Researcher: The binder covers a mostly helical face of a DNA alkylation repair protein from Actinomycetota, along with neighbouring loops.

The target sequence, possibly a single domain, is: MTSDGNPFSRFRRALETGNPALVTAAALELPRIALDDALRICLVLRGEDAARYERAAVGWLGRFALEARGVTIDDLRRAADALDSLPGQPVEAMERLQRLCLAHGVG

The starting design, an 84-residue minibinder, is: VEEDERRFRRRLERRRRAAGGALDEEFDRLERRMLRLVRAEGATDEKRRAFLRLLGLAYADPDEPGAAEESRRALREFIRVLRQ

Here is the predicted structure of the unmutated complex.
């Protein structure tokens, strides 16, 4: 881990662009992606092909299950439902996911 | 269920080795949380299987063949099973 060419700053700038290729490239430089940032990656990828989006969503959901505080199986169902709807209803889905994150110590 | 659990642990162990021991405590915590959720009251074998398959994909190597294609099925199956 170094501060030379700060990869977190490059990642945050990539997120601001909304460009999937830039975000993906910047994410590879990070030693670990915070769970709330990984959710923003899912949002950026929502317009890509279904396989890319679903891979990112599954990855996020698995991390949420194990890394967030106090997650129950019912919380996972709610998060999965929101992720399933995110490509079609991104504003509402992100609001639900962010509320779940806050309730479980993320972000 | 036992086979799915073994696949998840193998994938997690691969990540543990790649980290060179730097995150051993975190990986131990993740495994304990996995066991707690799998053994939660009211879980059927079908729910456990669906959850473990999803976790296995979440922790699969990015380059692993078939993982991307299976992710939609795993997510939808997980939702279907938990609505029961």
């Amino acid at each position: 881990m170094t501060s030379d060419g700060n990869p977190f700053s490059r990642f945050r700038r990539a997120l601001e662009t909304g460009n999937p290729a830039l975000v993906t490239a910047a994410a590879l430089e990070l030693p670990r992606i915070a769970l709330d940032d990984a959710l923003r990656i899912c949002l950026v990828l929502r317009g890509e092909d279904a396989a890319r989006y679903e891979r990112a969503a599954v990855g996020w959901l698995g991390r949420f299950a194990l890394e967030a505080r106090g997650v129950t199986i019912d919380d996972l169902r709610r998060a999965a439902d929101a992720l399933d709807s995110l490509p079609g209803q991104p504003v509402e889905a992100m609001e639900r996911l962010q509320r779940l994150c806050l309730a479980h110590g993320v972000g | 269920v036992e086979e799915d659990e073994r696949r998840f642990r193998r994938r997690l162990e691969r990540r543990r080795r790649a980290a060179g021991g730097a995150l051993d405590e975190e990986f131990d915590r993740l495994e304990r949380r996995m066991l707690r959720l799998v053994r939660a009251e009211g879980a059927t074998d079908e729910k456990r299987r669906a959850f473990l398959r999803l976790l296995g994909l979440a922790y699969a190597d990015p380059d692993e063949p078939g993982a991307a294609e299976e992710s939609r099925r795993a997510l939808r199956e997980f939702i279907r099973v938990l609505r029961q």

What does that surface offer?

Modeller: The target has a nonpolar patch around Val58, Leu61, Leu66 and Leu76, with charged Arg32, Glu54, Arg55 and Asp81 also at the interface. All structures and binding outcomes here are computed predictions, not laboratory measurements. Each variant is compared with the parent sequence, the best design so far.

Researcher: Before I order binder mutation L57P, does it hurt binding?

Modeller: Yes, predicted binding suffers badly. The backbone of binder Leu57, in helix 3, hydrogen-bonds to target Arg55. With proline there is no reliable placement on the target, plausibly because its ring distorts the helix.

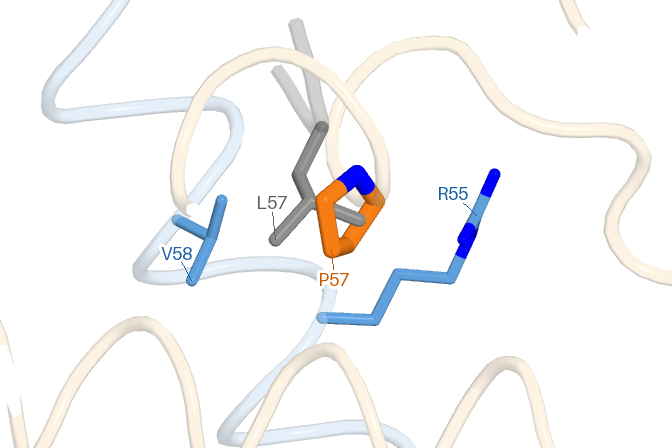
L57P near target Arg55 and Val58, with the old side chain gray, the new one orange and target residues blue. Dashes in these pictures mark polar contacts in a single prediction; only those that persist from model to model count as bonds in the text.

Researcher: What is your best estimate for Y59A?

Modeller: It greatly weakens binding, by this estimate. Binder Tyr59 in helix 3 rests against target Leu66. Alanine is probably too short to cover that leucine, though the variant's position is uncertain.

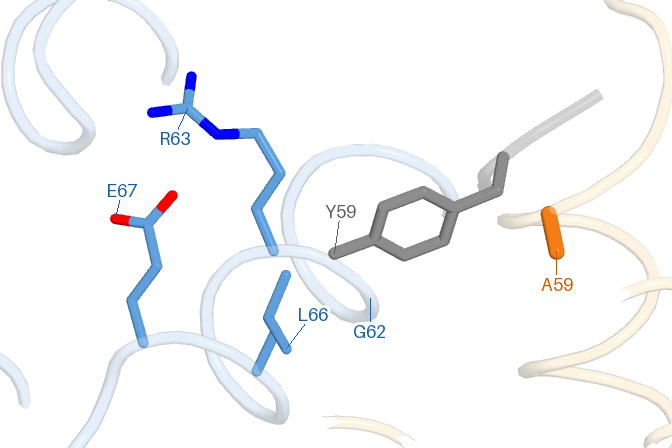
Y59A beside target Gly62, Arg63, Leu66 and Glu67.

Researcher: Sort E26M into a bin: stronger, weaker or no change.

Modeller: Much weaker, as predicted. Binder Glu26 in helix 2 forms a salt bridge with target Arg32, while lying near the like charge of target Glu67. Methionine is neutral, and the complex becomes ill defined. The attraction may matter more than the repulsion.

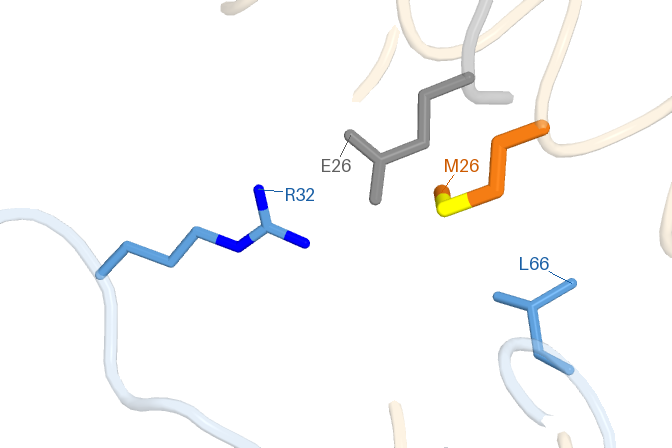
E26M with target Arg32 and Leu66.

Researcher: Characterise the outcome of Y59P.

Modeller: Severely impaired predicted binding, with no dependable arrangement of the chains. Proline removes the aromatic ring that lies on target Leu66 and may also disrupt helix 3, since it cannot donate a backbone hydrogen bond.

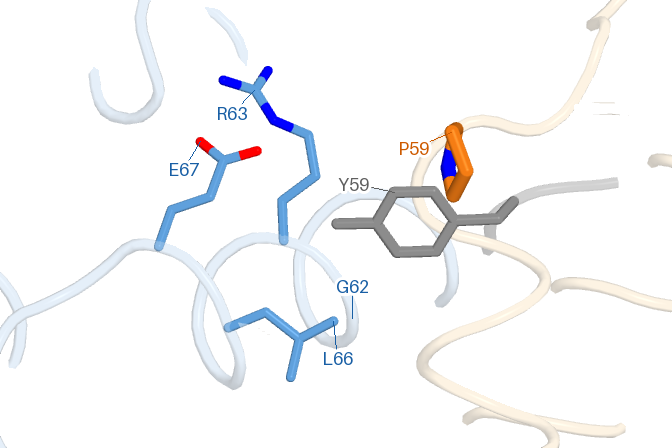
Y59P laid onto the parent's pose, near target Leu66 and Glu67.

Researcher: Would F51H together with L57I hurt binding?

Modeller: Yes, the computed loss is large. In helix 3, binder Phe51 contacts target Ala65 and Leu76, while Leu57 makes its backbone bond to target Arg55. Histidine is polar for that patch, and isoleucine suits helices less than leucine. The new contacts are unclear, and either mutation could be responsible.

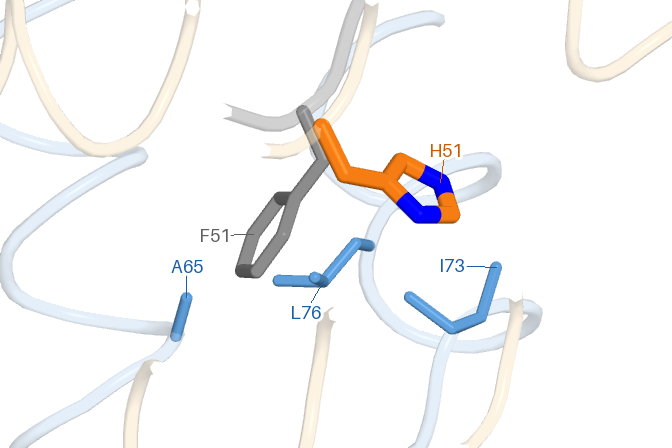
F51H overlaid on the parent's pose, with target Ala65, Ile73 and Leu76.

Researcher: Does L54F strengthen, weaken or preserve binding?

Modeller: It weakens it sharply, by this estimate. Binder Leu54 in helix 3 sits against target Val58 and Leu61. Phenylalanine is also hydrophobic, yet the variant finds no convincing fit, suggesting that its larger, rigid ring crowds the site.

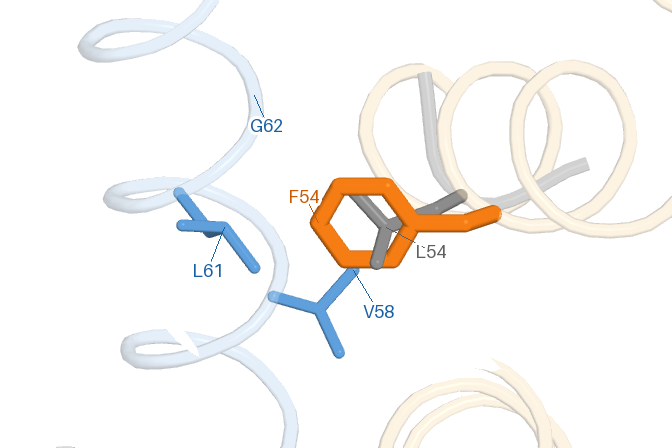
L54F beside target Val58, Leu61 and Gly62.

Researcher: Which bin takes R72Y with I79Y?

Modeller: A far weaker predicted binder. In helix 4, binder Arg72 forms a salt bridge with target Glu54, and binder Ile79 touches target Ala80 and Asp84. The variant cannot be placed reliably. Lost charge or added bulk could explain it, but the pair does not separate them.

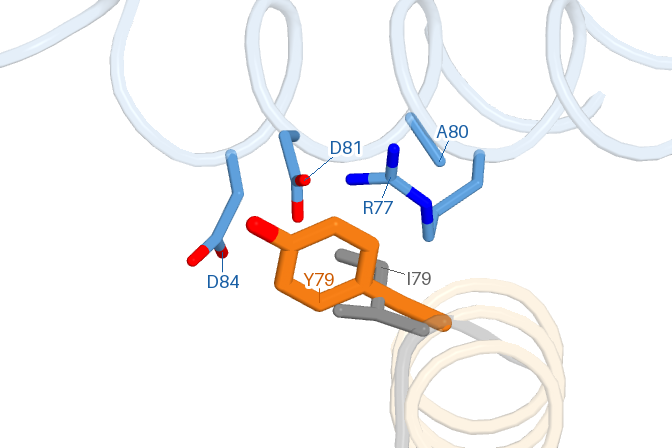
I79Y laid onto the parent's pose, near target Ala80 and Asp84.

Researcher: How would you characterise E26S?

Modeller: Impaired binding in the prediction, though less severely than with methionine. Serine also cannot make the salt bridge to target Arg32, and the binder's position is again doubtful. The contacts do not explain the milder loss.

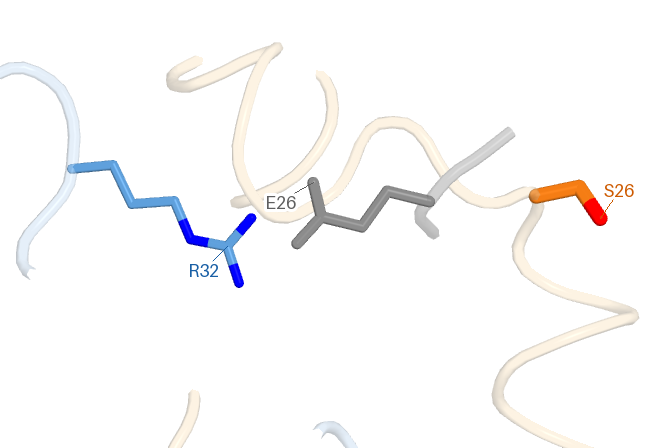
E26S superimposed on the parent's pose, with target Arg32.

Researcher: Before R72E goes on the order sheet, does it hurt?

Modeller: Yes, modelled binding falls steeply, leaving no trustworthy complex. The mutation replaces the positive partner of target Glu54 with a negative one, probably turning attraction into repulsion.

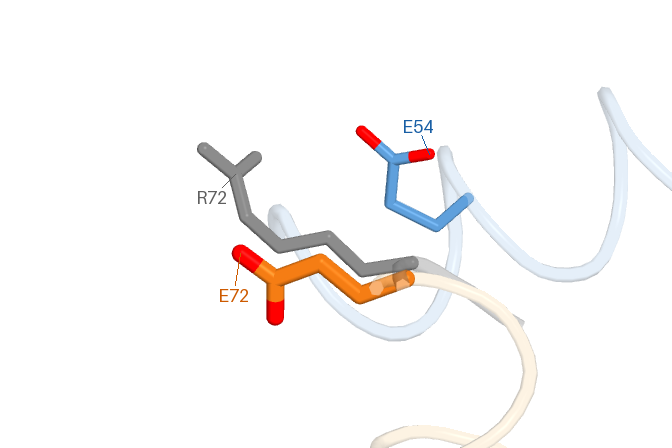
R72E with target Glu54.

Researcher: Could you estimate the effect of R83L?

Modeller: Binding is expected to weaken greatly. Binder Arg83, near the end of helix 4, pairs with target Asp81. The new geometry is unresolved, but leucine cannot form that salt bridge, which is a likely cause.

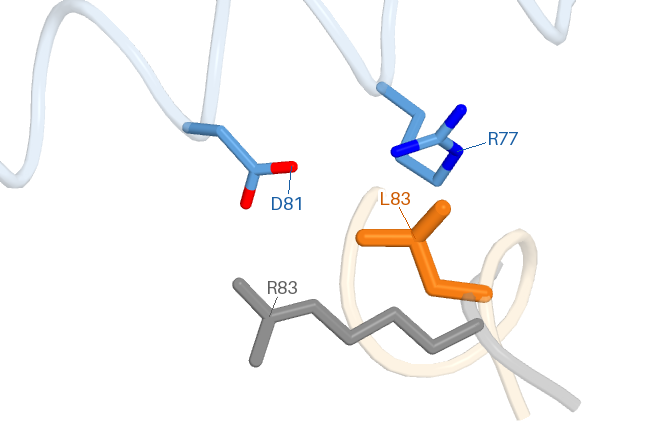
R83L overlaid on the parent's pose, with target Arg77 and Asp81.

Researcher: Sort F51V: stronger, weaker or no change?

Modeller: A much stronger predicted binder, and the new parent sequence. Where phenylalanine meets target Ala65 and Leu76, valine meets target Ile73. Binder Leu75 gains contact with target Leu83, while binder Leu37 leaves target Ala65, and binder Leu57 and Ala60 lose their backbone bonds to target Arg55. A smaller, still nonpolar side chain may let the helices settle more comfortably.

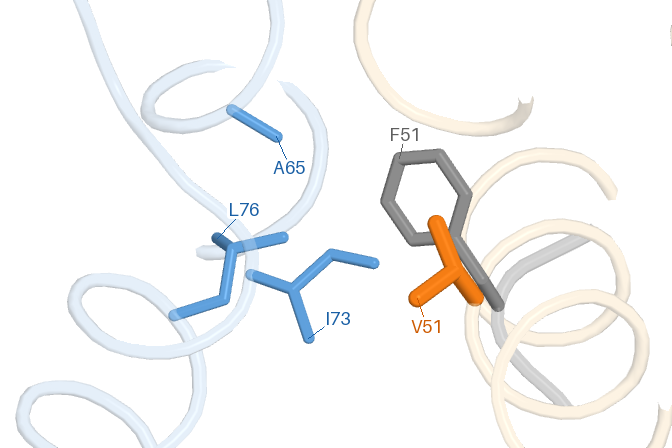
F51V among target Ala65, Ile73 and Leu76.

Researcher: Characterise E31M with Y59L on that parent.

Modeller: Heavily impaired binding, as computed. Binder position 31 in helix 2 makes no lasting target contact with either residue. Leu59 loses tyrosine's hold on target Leu66, and binder Ala58, Leu75 and Ile79 lose contact with target Gly59, Leu83 and Asp81, respectively. The missing ring is the likelier cause, given Y59A, although E31M cannot be excluded.

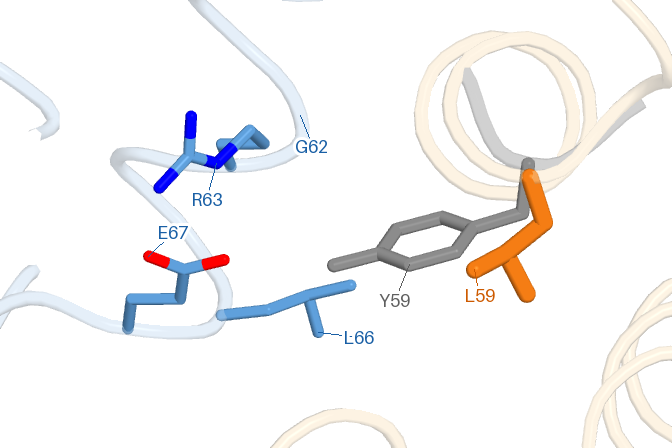
Y59L near target Gly62, Arg63, Leu66 and Glu67.

Researcher: Does A67V hurt binding?

Modeller: No, it is predicted to help, and it joins F51V in the parent sequence. Binder Ala67 in helix 4 has no consistent target contact, whereas valine lies against target Arg55. Its extra methyl groups probably reach the hydrocarbon stretch of the arginine side chain.

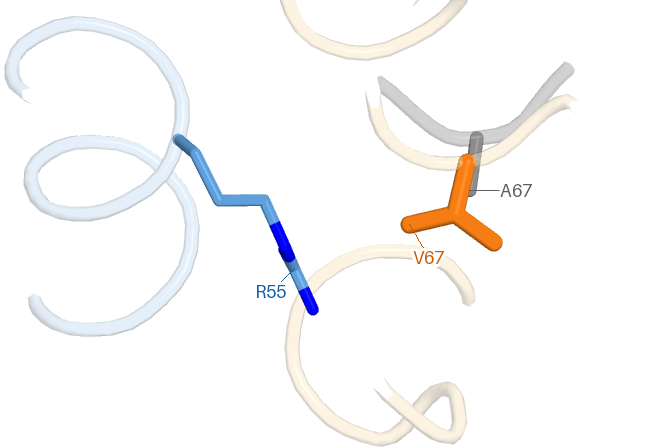
A67V beside target Arg55.

Researcher: What is your estimate for L57A with F78V?

Modeller: They strengthen binding, by this estimate, and both are carried forward. In this parent, binder Leu57 touches target Val58 and again has its backbone bond to target Arg55. Alanine keeps only the bond. In helix 4, binder Phe78 contacts target Leu61, Leu76 and Ala80, while valine just grazes Ala80.

Binder Val51 shifts from target Ile73 to Leu76, and binder Ala58 from target Gly59 to Val58. Binder Ser71 also gains target Val58, while binder Leu75 loses target Leu83. Less bulk may allow better seating, but neither mutation can take the credit alone.

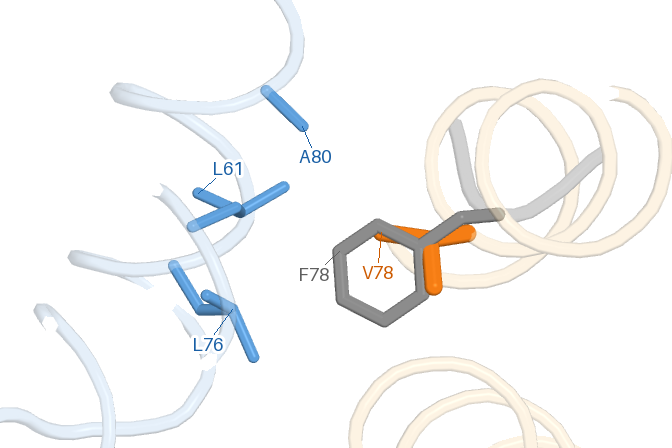
F78V with target Leu61, Leu76 and Ala80.

Researcher: Which bin for Y59F with V67A?

Modeller: Essentially no predicted change, so the parent sequence stays. Phenylalanine covers target Leu66 as tyrosine does, and alanine here keeps valine's contact with target Arg55. Binder Pro62 gains a backbone hydrogen bond to that arginine, while binder Arg36 loses its bond to the backbone of target Val71. The tyrosine hydroxyl may be dispensable, though the mutations could offset each other.

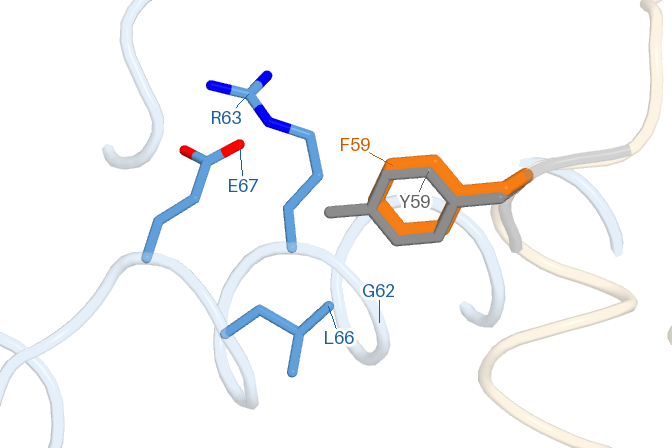
Y59F beside target Gly62, Arg63, Leu66 and Glu67.

Researcher: Characterise the outcome of A58L.

Modeller: Greatly impaired predicted binding. Binder Ala58 in helix 3 touches target Val58, whereas leucine lies over target Gly59 and Gly62. Binder Phe8, Arg36 and Leu37 lose their contacts with target Leu66, Val71 and Ile73, respectively. Glycines let helices approach closely, so leucine probably props the surfaces apart.

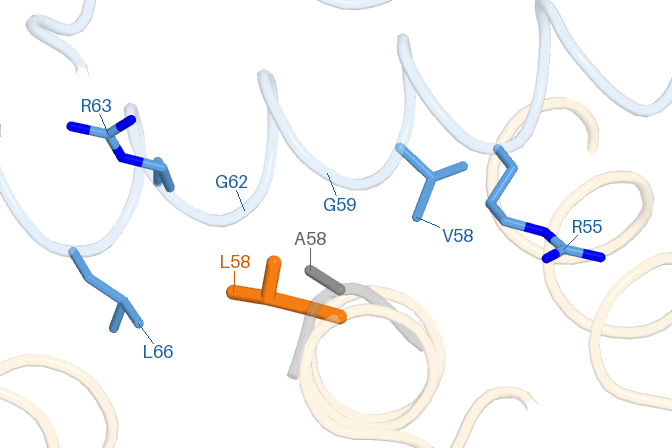
A58L near target Val58, Gly59 and Gly62.

Researcher: Which design ranks best overall?

Modeller: The one carrying F51V, L57A, A67V and F78V. It is predicted to bind far better than the start, with a confidently modelled interface.

Its sequence is: VEEDERRFRRRLERRRRAAGGALDEEFDRLERRMLRLVRAEGATDEKRRAVLRLLGAAYADPDEPGVAEESRRALREVIRVLRQ

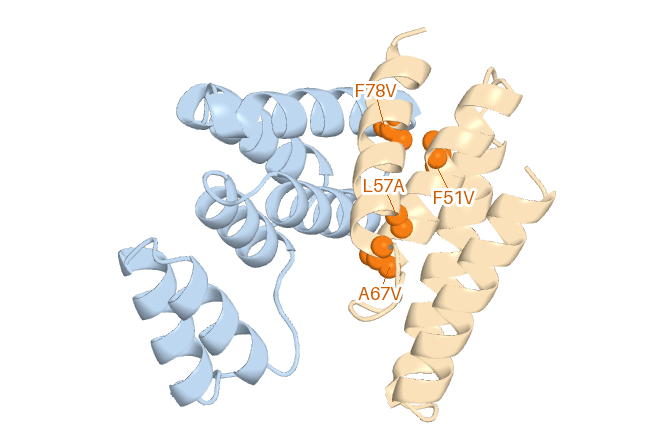
The whole final complex, with the target pale blue, the binder pale orange and side chains that differ from the start as orange spheres.

Researcher: What does this target want from a binder?

Modeller: The predictions favor a closely fitted nonpolar centre. On the binder, that means valine at 51 against target Leu76, leucine at 54 against target Val58 and Leu61, a small alanine at 58, and an aromatic ring at 59 over target Leu66. Valine at binder position 67 suits target Arg55, and binder Ala57 and Val78 are favored as a pair.

Around that centre, they favor complementary charges: binder Glu26, Arg72 and Arg83 facing target Arg32, Glu54 and Asp81, respectively. They argue against removing or reversing those charges, putting proline in helix 3, adding bulk at binder positions 54 or 58, and giving up the aromatic ring at 59.